This study round-up concerns a nanobody, a single-domain antibody, set against a zinc finger CHC2-type domain-containing protein from Xanthomonas; the target sequence used here may be only one domain of it. Domains of this type are best known from bacterial primases, the enzymes that lay down RNA primers for DNA replication.

Target sequence: MGKKFSNEQLEILRSIPLTDALDQLGLYWKADRDYKPRGAKEGKRYFVSMDEKVFELQVTGMKWFDMQTKKGGGGAIDLVMYLYDVDFVAAVKKLLHLPKKGL

Starting nanobody sequence: QVQLVESGGGLVQAGGSLRLSCAASGYTPDILLMGWFRQAPGKEREGVAAMFFFVRLTLYADSVKGRFTISRDKGKNTVYLQMDSLKPEDTATYYCAALRLSGDDDLIFQWGQGTQVTVSS

In silico complex, binder last:
Amino acid sequence: MGKKFSNEQLEILRSIPLTDALDQLGLYWKADRDYKPRGAKEGKRYFVSMDEKVFELQVTGMKWFDMQTKKGGGGAIDLVMYLYDVDFVAAVKKLLHLPKKGL
Amino acid sequence: QVQLVESGGGLVQAGGSLRLSCAASGYTPDILLMGWFRQAPGKEREGVAAMFFFVRLTLYADSVKGRFTISRDKGKNTVYLQMDSLKPEDTATYYCAALRLSGDDDLIFQWGQGTQVTVSS
Repeated sequence: MGKKFSNEQLEILRSIPLTDALDQLGLYWKADRDYKPRGAKEGKRYFVSMDEKVFELQVTGMKWFDMQTKKGGGGAIDLVMYLYDVDFVAAVKKLLHLPKKGL
Repeated sequence: QVQLVESGGGLVQAGGSLRLSCAASGYTPDILLMGWFRQAPGKEREGVAAMFFFVRLTLYADSVKGRFTISRDKGKNTVYLQMDSLKPEDTATYYCAALRLSGDDDLIFQWGQGTQVTVSS
């Protein structure tokens, strides 16, 4: 983790909407229209395709939870770290400094 | 070497407007976002607005939404904060900030020196 950011600095990064992050990464995703969250919780389920894998994510606000691995996180940077198995700096670079294709 | 230079602060009456600017000088190809924070006496510094350079996203604190607007000159690393309908509660030192990559594997969240905004009744 090398650098320590203040809480408000981290909150700015966590405010990136999860689906905007997926779109920025060029990942196919689809909401599960038939998903019903258990209990009184509000939440949505998304399927995210990445190469040969499909991730099943439960999402409440900016929090996400992988239904298959039982791992979760808060915000888009954590999601990128999880999906690509990279550290914080690599995730920020991948999400926020992605070279554009098709110039 | 990046320097953040703020300008545009001052004294204004409630209901008035100010426009802050922040220019990032030096070699700046890897700025990921620029934004504004503020700190009133006795309070923690809080985020006000941010603009991301490589994604289409702007963020605002709830307390300023609808009154403040962040914008950017195209092709430049200069951002502006248009502050309308100012209230005495907006009185604070306003800091420009930038998140940038430094080399291949480091992130720097850099601050400007701040500019004072004072809103009188």

Residues are numbered straight along each chain as shown, not by an antibody numbering scheme. The structures and the effects on binding alike come from computation, not from experiment.

In the starting model, the nanobody lies across a largely greasy surface. Its CDR2 reaches the target's Ile12, Ser15, Ile16 and Pro17 at one end, and Gln24, Leu96 and His97 at the other. In CDR3, Leu107 sits among the target's Phe5, Phe88, Val89 and Val92, while Leu101 touches Lys93 and His97. Asp30 in CDR1 hydrogen-bonds to His97, and Asp106 in CDR3 forms a salt bridge with Lys3. Framework residues Phe37, Arg45 and Trp111 add contacts around Glu8 and Gln9. Each round below tests a change on the best design so far, which at first is this starting design.

Round 1. Leu59, in CDR2, rests against the target's Ser15. What does arginine in place of Leu59 do?

Prediction: it is predicted to leave binding about the same, so the starting design stays the best so far. Arg59 keeps the contact with Ser15 and adds a hydrogen bond to that residue's backbone, but the salt bridge between the binder's Asp106 and the target's Lys3 disappears. The gain and the loss may roughly cancel.

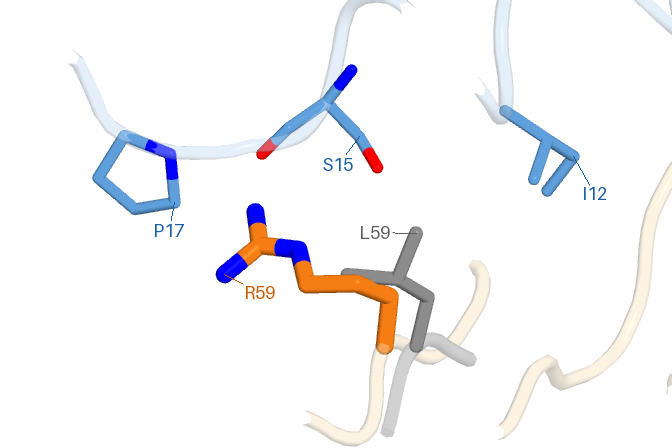
Close-up of arginine in place of Leu59 near the target's Ile12, Ser15 and Pro17, with the old side chain in gray, the new one in orange and the target's residues in blue. Each close-up shows one of several predicted models, with close polar atoms joined by dashes; only those that persist from model to model count as bonds in the text.

Round 2. Phe54, also in CDR2, lies against the target's His97. What follows from methionine in place of Phe54?

Prediction: binding is predicted to hold steady, and the best design so far is unchanged. Met54 touches His97 just as Phe54 did. Both side chains are large and apolar, which probably explains why one can stand in for the other.

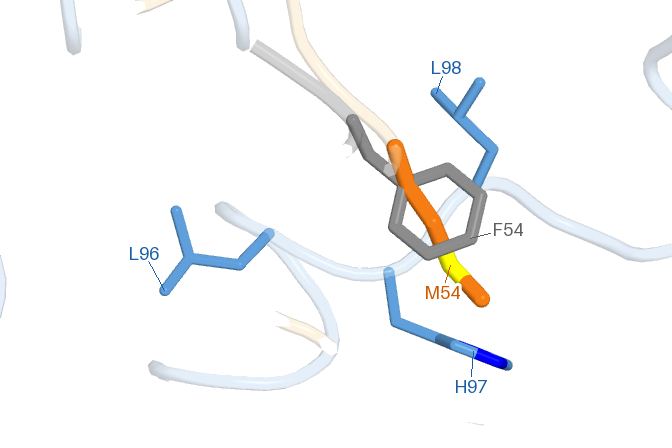
Close-up of methionine in place of Phe54, with the target's Leu96, His97 and Leu98.

Round 3. Asp104, in CDR3, uses its backbone to hydrogen-bond to the target's Lys93. Does serine in place of Asp104 matter?

Prediction: no clear effect on binding is predicted, and the change is not carried forward. Ser104 makes the same hydrogen bond from its backbone. Since the side chain is not what makes this contact, swapping it likely costs little.

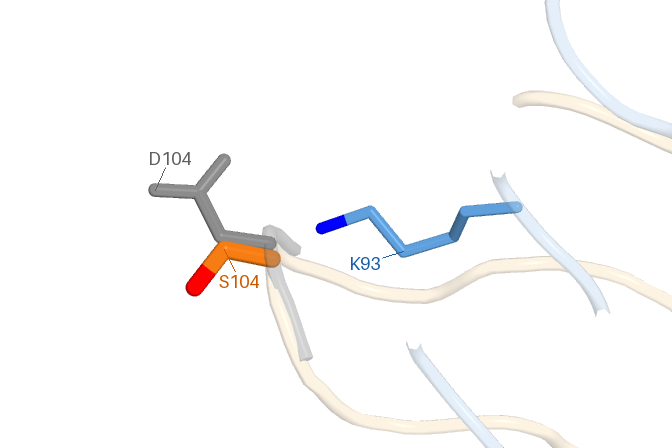
Close-up of serine in place of Asp104, with the target's Lys93.

Round 4. Asp30, in CDR1, hydrogen-bonds to the target's His97. What does asparagine in place of Asp30 do, given that it is similar in size but uncharged?

Prediction: this change is predicted to diminish binding, and the starting design remains the best so far. Asn30 has no lasting contact with the target. Elsewhere, the binder's Asp105 gains a salt bridge with Lys93 while the backbone hydrogen bond from Asp104 to that lysine is lost. The missing negative charge may be what loosens the hold on His97.

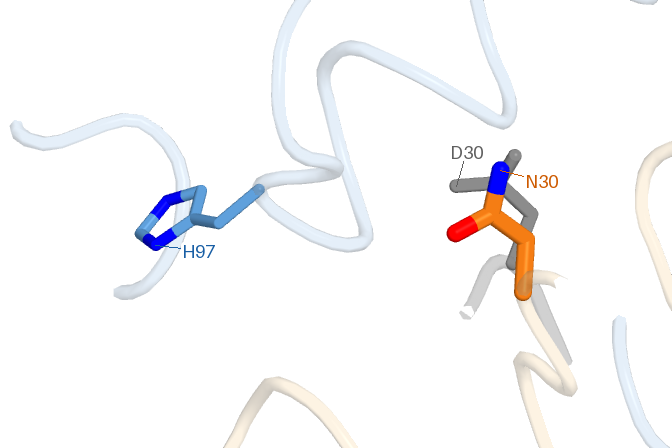
Close-up of asparagine in place of Asp30, with the target's His97.

Round 5. Two changes come together: glutamate in place of Leu32 in CDR1, and tyrosine in place of Leu107 in CDR3. How does the pair fare?

Prediction: the pair is predicted to diminish binding greatly, and neither change is kept. Leu32 had touched the target's Leu96 and His97, and Leu107 had sat among Phe5, Phe88, Val89 and Val92. With both replaced, the model no longer places the nanobody reliably, so the new contacts cannot be read. Putting polar groups into two apolar contacts is a plausible cause, but the round cannot divide the blame.

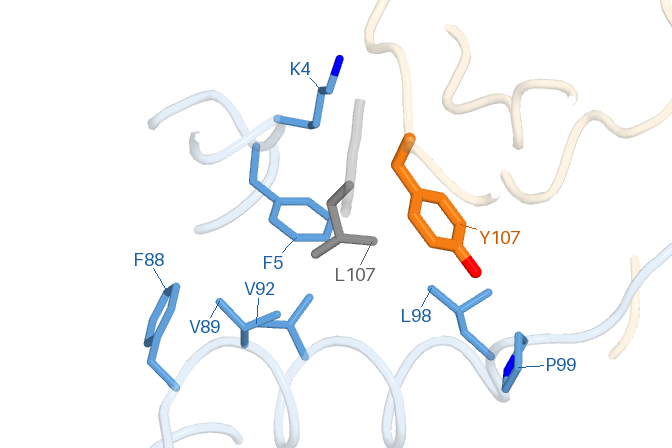
Close-up of tyrosine in place of Leu107, with the target's Lys4, Phe5, Phe88, Val89, Val92, Leu98 and Pro99.

Round 6. Return to Phe54 and its contact with the target's His97. What does glutamine in place of Phe54 do?

Prediction: it is predicted to boost binding, and this becomes the best design so far. Gln54 still touches His97 and also hydrogen-bonds to the backbone of Leu98. Nearby, the binder's Val55 now reaches Leu98 and its Leu59 reaches Ile16. A polar side chain that can pair with exposed backbone probably suits this spot.

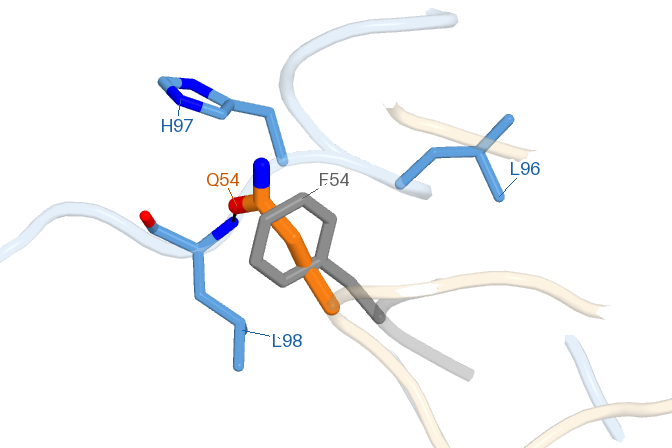
Close-up of glutamine in place of Phe54, with the target's Leu96, His97 and Leu98.

Round 7. Now that position 54 carries glutamine, what comes of leucine in place of Gln54?

Prediction: binding is predicted to diminish greatly, so Gln54 stays. Leu54 makes only slight contact with the target's Leu96, His97 and Leu98, and it cannot make the side-chain hydrogen bond to Leu98. The binder's Leu101 also leaves His97, and the Asp106 salt bridge with Lys3 goes. The lost hydrogen bond probably contributes, though it may not account for so large a drop.

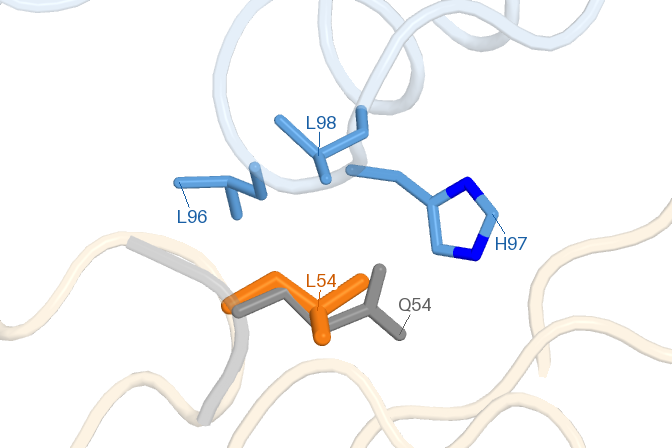
Close-up of leucine in place of Gln54, with the target's Leu96, His97 and Leu98.

Round 8. Val55, the next residue in CDR2, touches the target's Gln24, Leu96 and Leu98. What does methionine in place of Val55 do?

Prediction: it is predicted to boost binding, and Met55 joins Gln54 in the best design so far. The new side chain meets Ile16, Asp20, Ala21, Gln24 and Leu95, a wider set of target residues. The binder's Leu32 regains Leu96, while Asp106 trades its salt bridge with Lys3 for one with Lys4. The longer apolar side chain likely fills more of this surface.

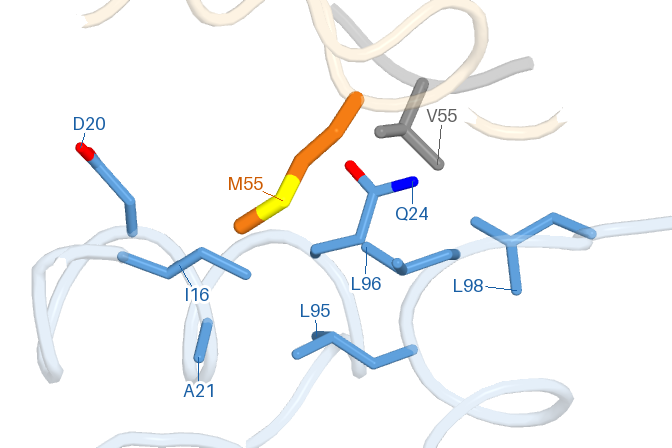
Close-up of methionine in place of Val55, with the target's Ile16, Asp20, Ala21, Gln24, Leu95, Leu96 and Leu98.

Round 9. Two changes are made at once: glycine in place of Gln54 and valine in place of Leu101 in CDR3. What is their joint effect?

Prediction: binding is predicted to stay about level, and neither change is carried forward. Gln54 had hydrogen-bonded to the backbone of the target's Leu98; Gly54 instead uses its own backbone to bond with Gln24 and with the backbone of Leu96. Val101 keeps the contact with Lys93 but gives up His97, and Met55 leaves Ala21. The new backbone bonds may offset the lost side-chain contacts.

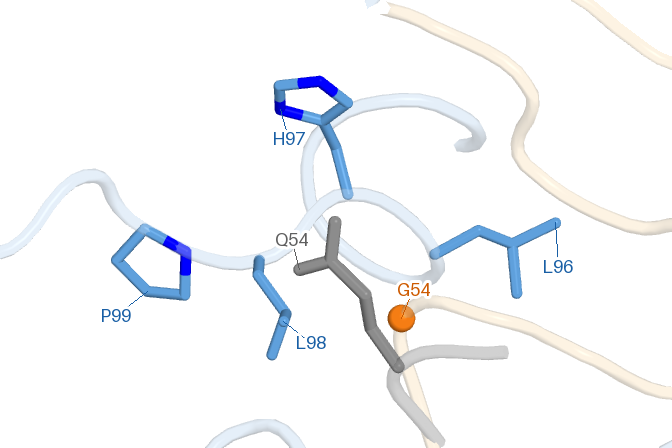
Close-up of glycine in place of Gln54, with the target's Leu96, His97, Leu98 and Pro99.

Round 10. Leu59 is still in place, against the target's Ser15. How does aspartate in place of Leu59 compare?

Prediction: this change is predicted to diminish binding, and Leu59 is retained. Asp59 hydrogen-bonds to Ser15 but gives up the broader contact there. Phe52 of the binder gains Ile12, while Met55 loses Ala21. A short side chain probably offers too little surface here, even with a hydrogen bond.

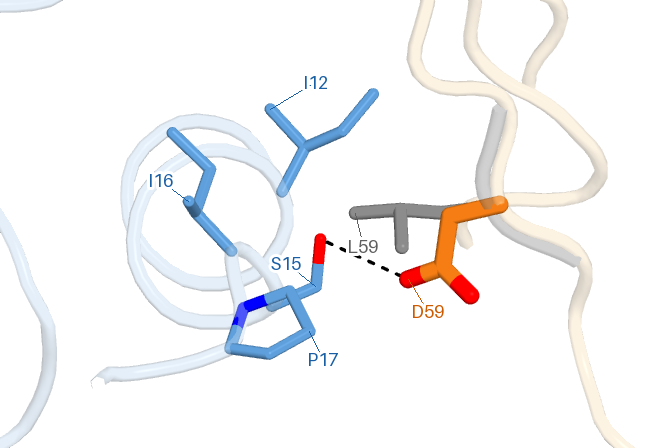
Close-up of aspartate in place of Leu59, with the target's Ile12, Ser15, Ile16 and Pro17.

Round 11. What does valine in place of Leu101 do by itself?

Prediction: it is predicted to make no clear difference, and Leu101 stays. Val101 keeps the target's His97 but drops Lys93, to which the backbone of the binder's Asp105 now hydrogen-bonds. Met55 loses Ala21 and Leu107 loses Phe88. Valine is smaller but still apolar, which may be enough at this position.

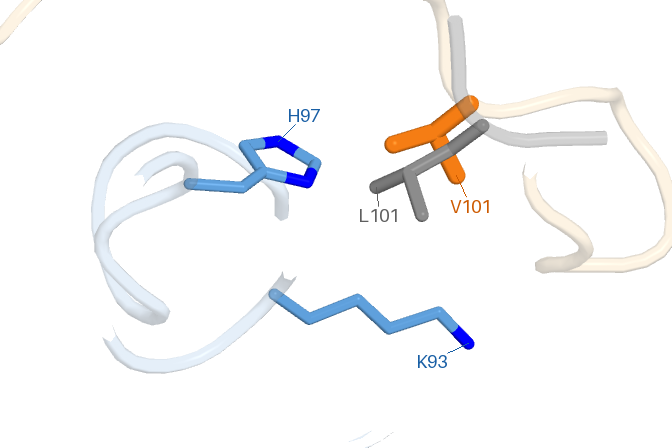
Close-up of valine in place of Leu101, with the target's Lys93 and His97.

Round 12. Two CDR2 changes arrive together: leucine in place of Gln54 and arginine in place of Leu59. What does the pair do beside Met55?

Prediction: the pair is predicted to boost binding, and both changes enter the best design so far. Leu54 gives up the hydrogen bond to Leu98 but now rests firmly against the target's Leu96, His97 and Leu98. Arg59 hydrogen-bonds to the backbone of Ser15 and touches Ser15 and Pro17. Phe52 gains Ile12, while Met55 loses Ala21 and Leu95. Leucine at 54 had fared badly beside Val55 and Leu59, so its value appears to depend on its neighbors; which change matters more is unknown.

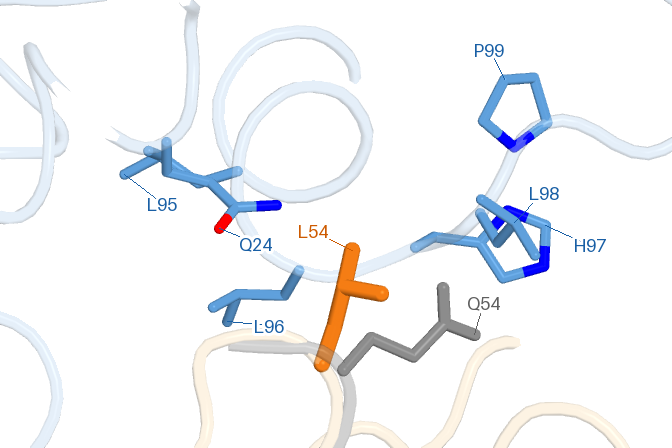
Close-up of leucine in place of Gln54, with the target's Gln24, Leu95, Leu96, His97, Leu98 and Pro99.

Round 13. Leu101 touches the target's Lys93 and His97. What does the much larger tryptophan in place of Leu101 do?

Prediction: it is predicted to diminish binding, and Leu101 remains. Trp101 keeps both contacts and adds Val89, and Met55 regains Leu95. Yet the binder's Asp30 no longer rests against His97, and Leu107 loses Phe88 and Val89. The extra bulk probably crowds its neighbors.

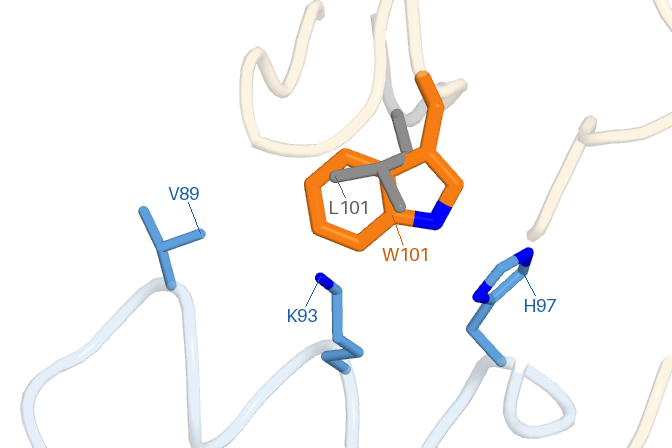
Close-up of tryptophan in place of Leu101, with the target's Val89, Lys93 and His97.

Round 14. Tyrosine in place of Leu57 in CDR2 is joined by valine in place of Phe109 in CDR3. What happens?

Prediction: together they are predicted to diminish binding greatly, and neither is kept. Leu57 had touched the target's Ile16 and Pro17, and Phe109 had touched Phe5 and Gln9. The altered nanobody cannot be placed with confidence, so its contacts give no explanation, and the two changes cannot be judged apart.

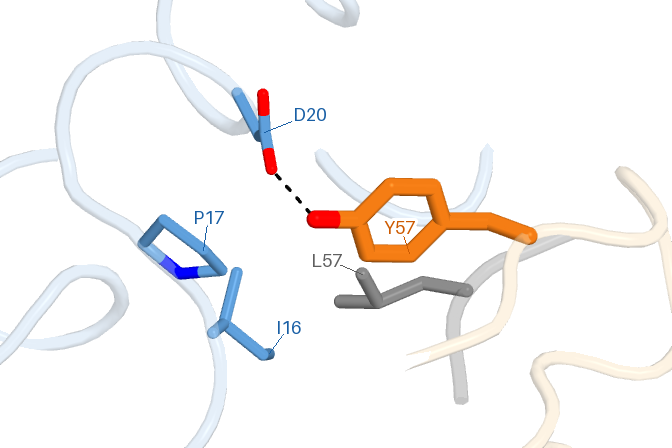
Close-up of tyrosine in place of Leu57, with the target's Ile16, Pro17 and Asp20.

Round 15. Met55 now touches the target's Ile16, Asp20, Gln24 and Leu96. What does glutamate in place of Met55 do?

Prediction: it is predicted to diminish binding greatly, so Met55 stays. Glu55 keeps only Gln24. A charged side chain is a poor match for the apolar contacts that methionine made, which likely explains much of the loss.

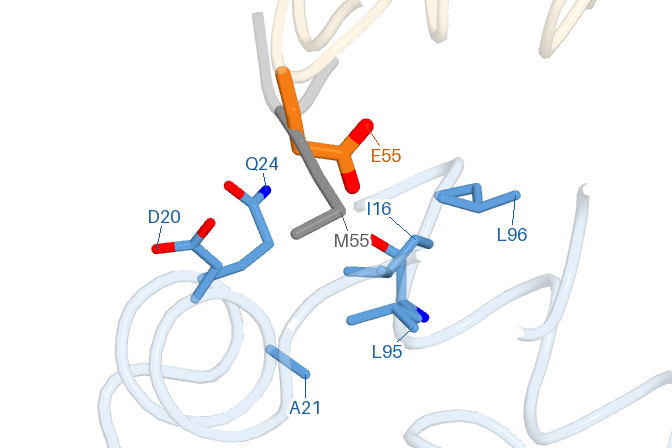
Close-up of glutamate in place of Met55, with the target's Ile16, Asp20, Ala21, Gln24, Leu95 and Leu96.

Round 16. Serine in place of Asp30 comes with leucine in place of Phe52 in CDR2. By now Asp30 hydrogen-bonds to the target's His97, rests against it, and forms a salt bridge with Lys100. What does the pair do?

Prediction: the pair is predicted to diminish binding greatly, and neither change is carried forward. Ser30 keeps only a faint contact with His97. Leu52 holds Ile16 and Leu96 but loses Ile12, despite small gains by Met55 at Leu95 and Arg59 at Ser15. Losing the charge that pairs with Lys100 is a likely factor, though the share of each change is unresolved.

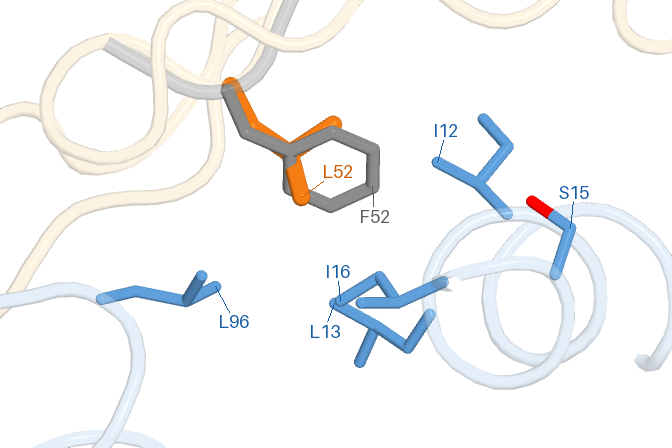
Close-up of leucine in place of Phe52, with the target's Ile12, Leu13, Ser15, Ile16 and Leu96.

Round 17. Leu107 sits among the target's Phe5, Phe88, Val89 and Val92. What does tryptophan in place of Leu107 do?

Prediction: it is predicted to diminish binding greatly, and Leu107 stays. Trp107 keeps three of those residues and adds Lys3, but loses Phe88. Farther off, Asp30 loses its contacts with His97 and Ala50 loses Ile12, while Phe109 gains Ile12. The side chain is probably too large for this site.

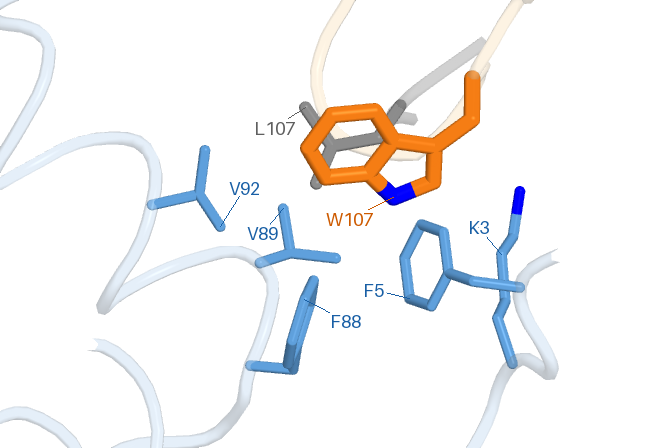
Close-up of tryptophan in place of Leu107, with the target's Lys3, Phe5, Phe88, Val89 and Val92.

The overall best is therefore the design from round 12, which differs from the start by Leu54, Met55 and Arg59. It is predicted to bind far better than the starting design, and its modelled interface is confident.

Final nanobody sequence: QVQLVESGGGLVQAGGSLRLSCAASGYTPDILLMGWFRQAPGKEREGVAAMFFLMRLTRYADSVKGRFTISRDKGKNTVYLQMDSLKPEDTATYYCAALRLSGDDDLIFQWGQGTQVTVSS

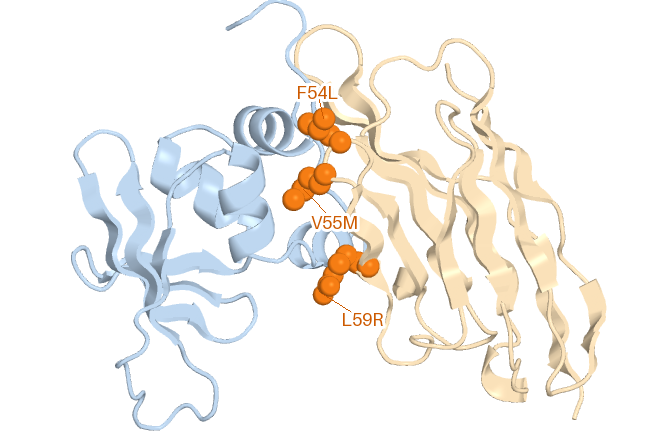
The whole final complex, with the target in pale blue, the binder in pale orange and the side chains that differ from the start as orange spheres.

What does this target want from a binder? The predictions favor a mostly apolar face with a few well-placed polar contacts. At 107, leucine suits the pocket formed by Phe5, Phe88, Val89 and Val92, and tryptophan should be avoided. At 101, leucine or valine serves, while tryptophan appears too big. At 55, methionine is favored over valine, and glutamate is strongly disfavored.

Position 54 depends on its surroundings: glutamine improved on phenylalanine, whereas leucine did well only alongside Met55 and Arg59. At 59, arginine can combine contact with a hydrogen bond to the backbone of Ser15; aspartate is too short to do both. At 30, keep aspartate to engage His97 and Lys100, since asparagine weakened predicted binding and serine was tried only with another change. Position 104 tolerates serine, because its contact comes from the backbone.

Leu32, Phe52, Leu57 and Phe109 also line the interface, but each was changed only in a pair that fared badly. Keeping them is the cautious choice, not a proven need.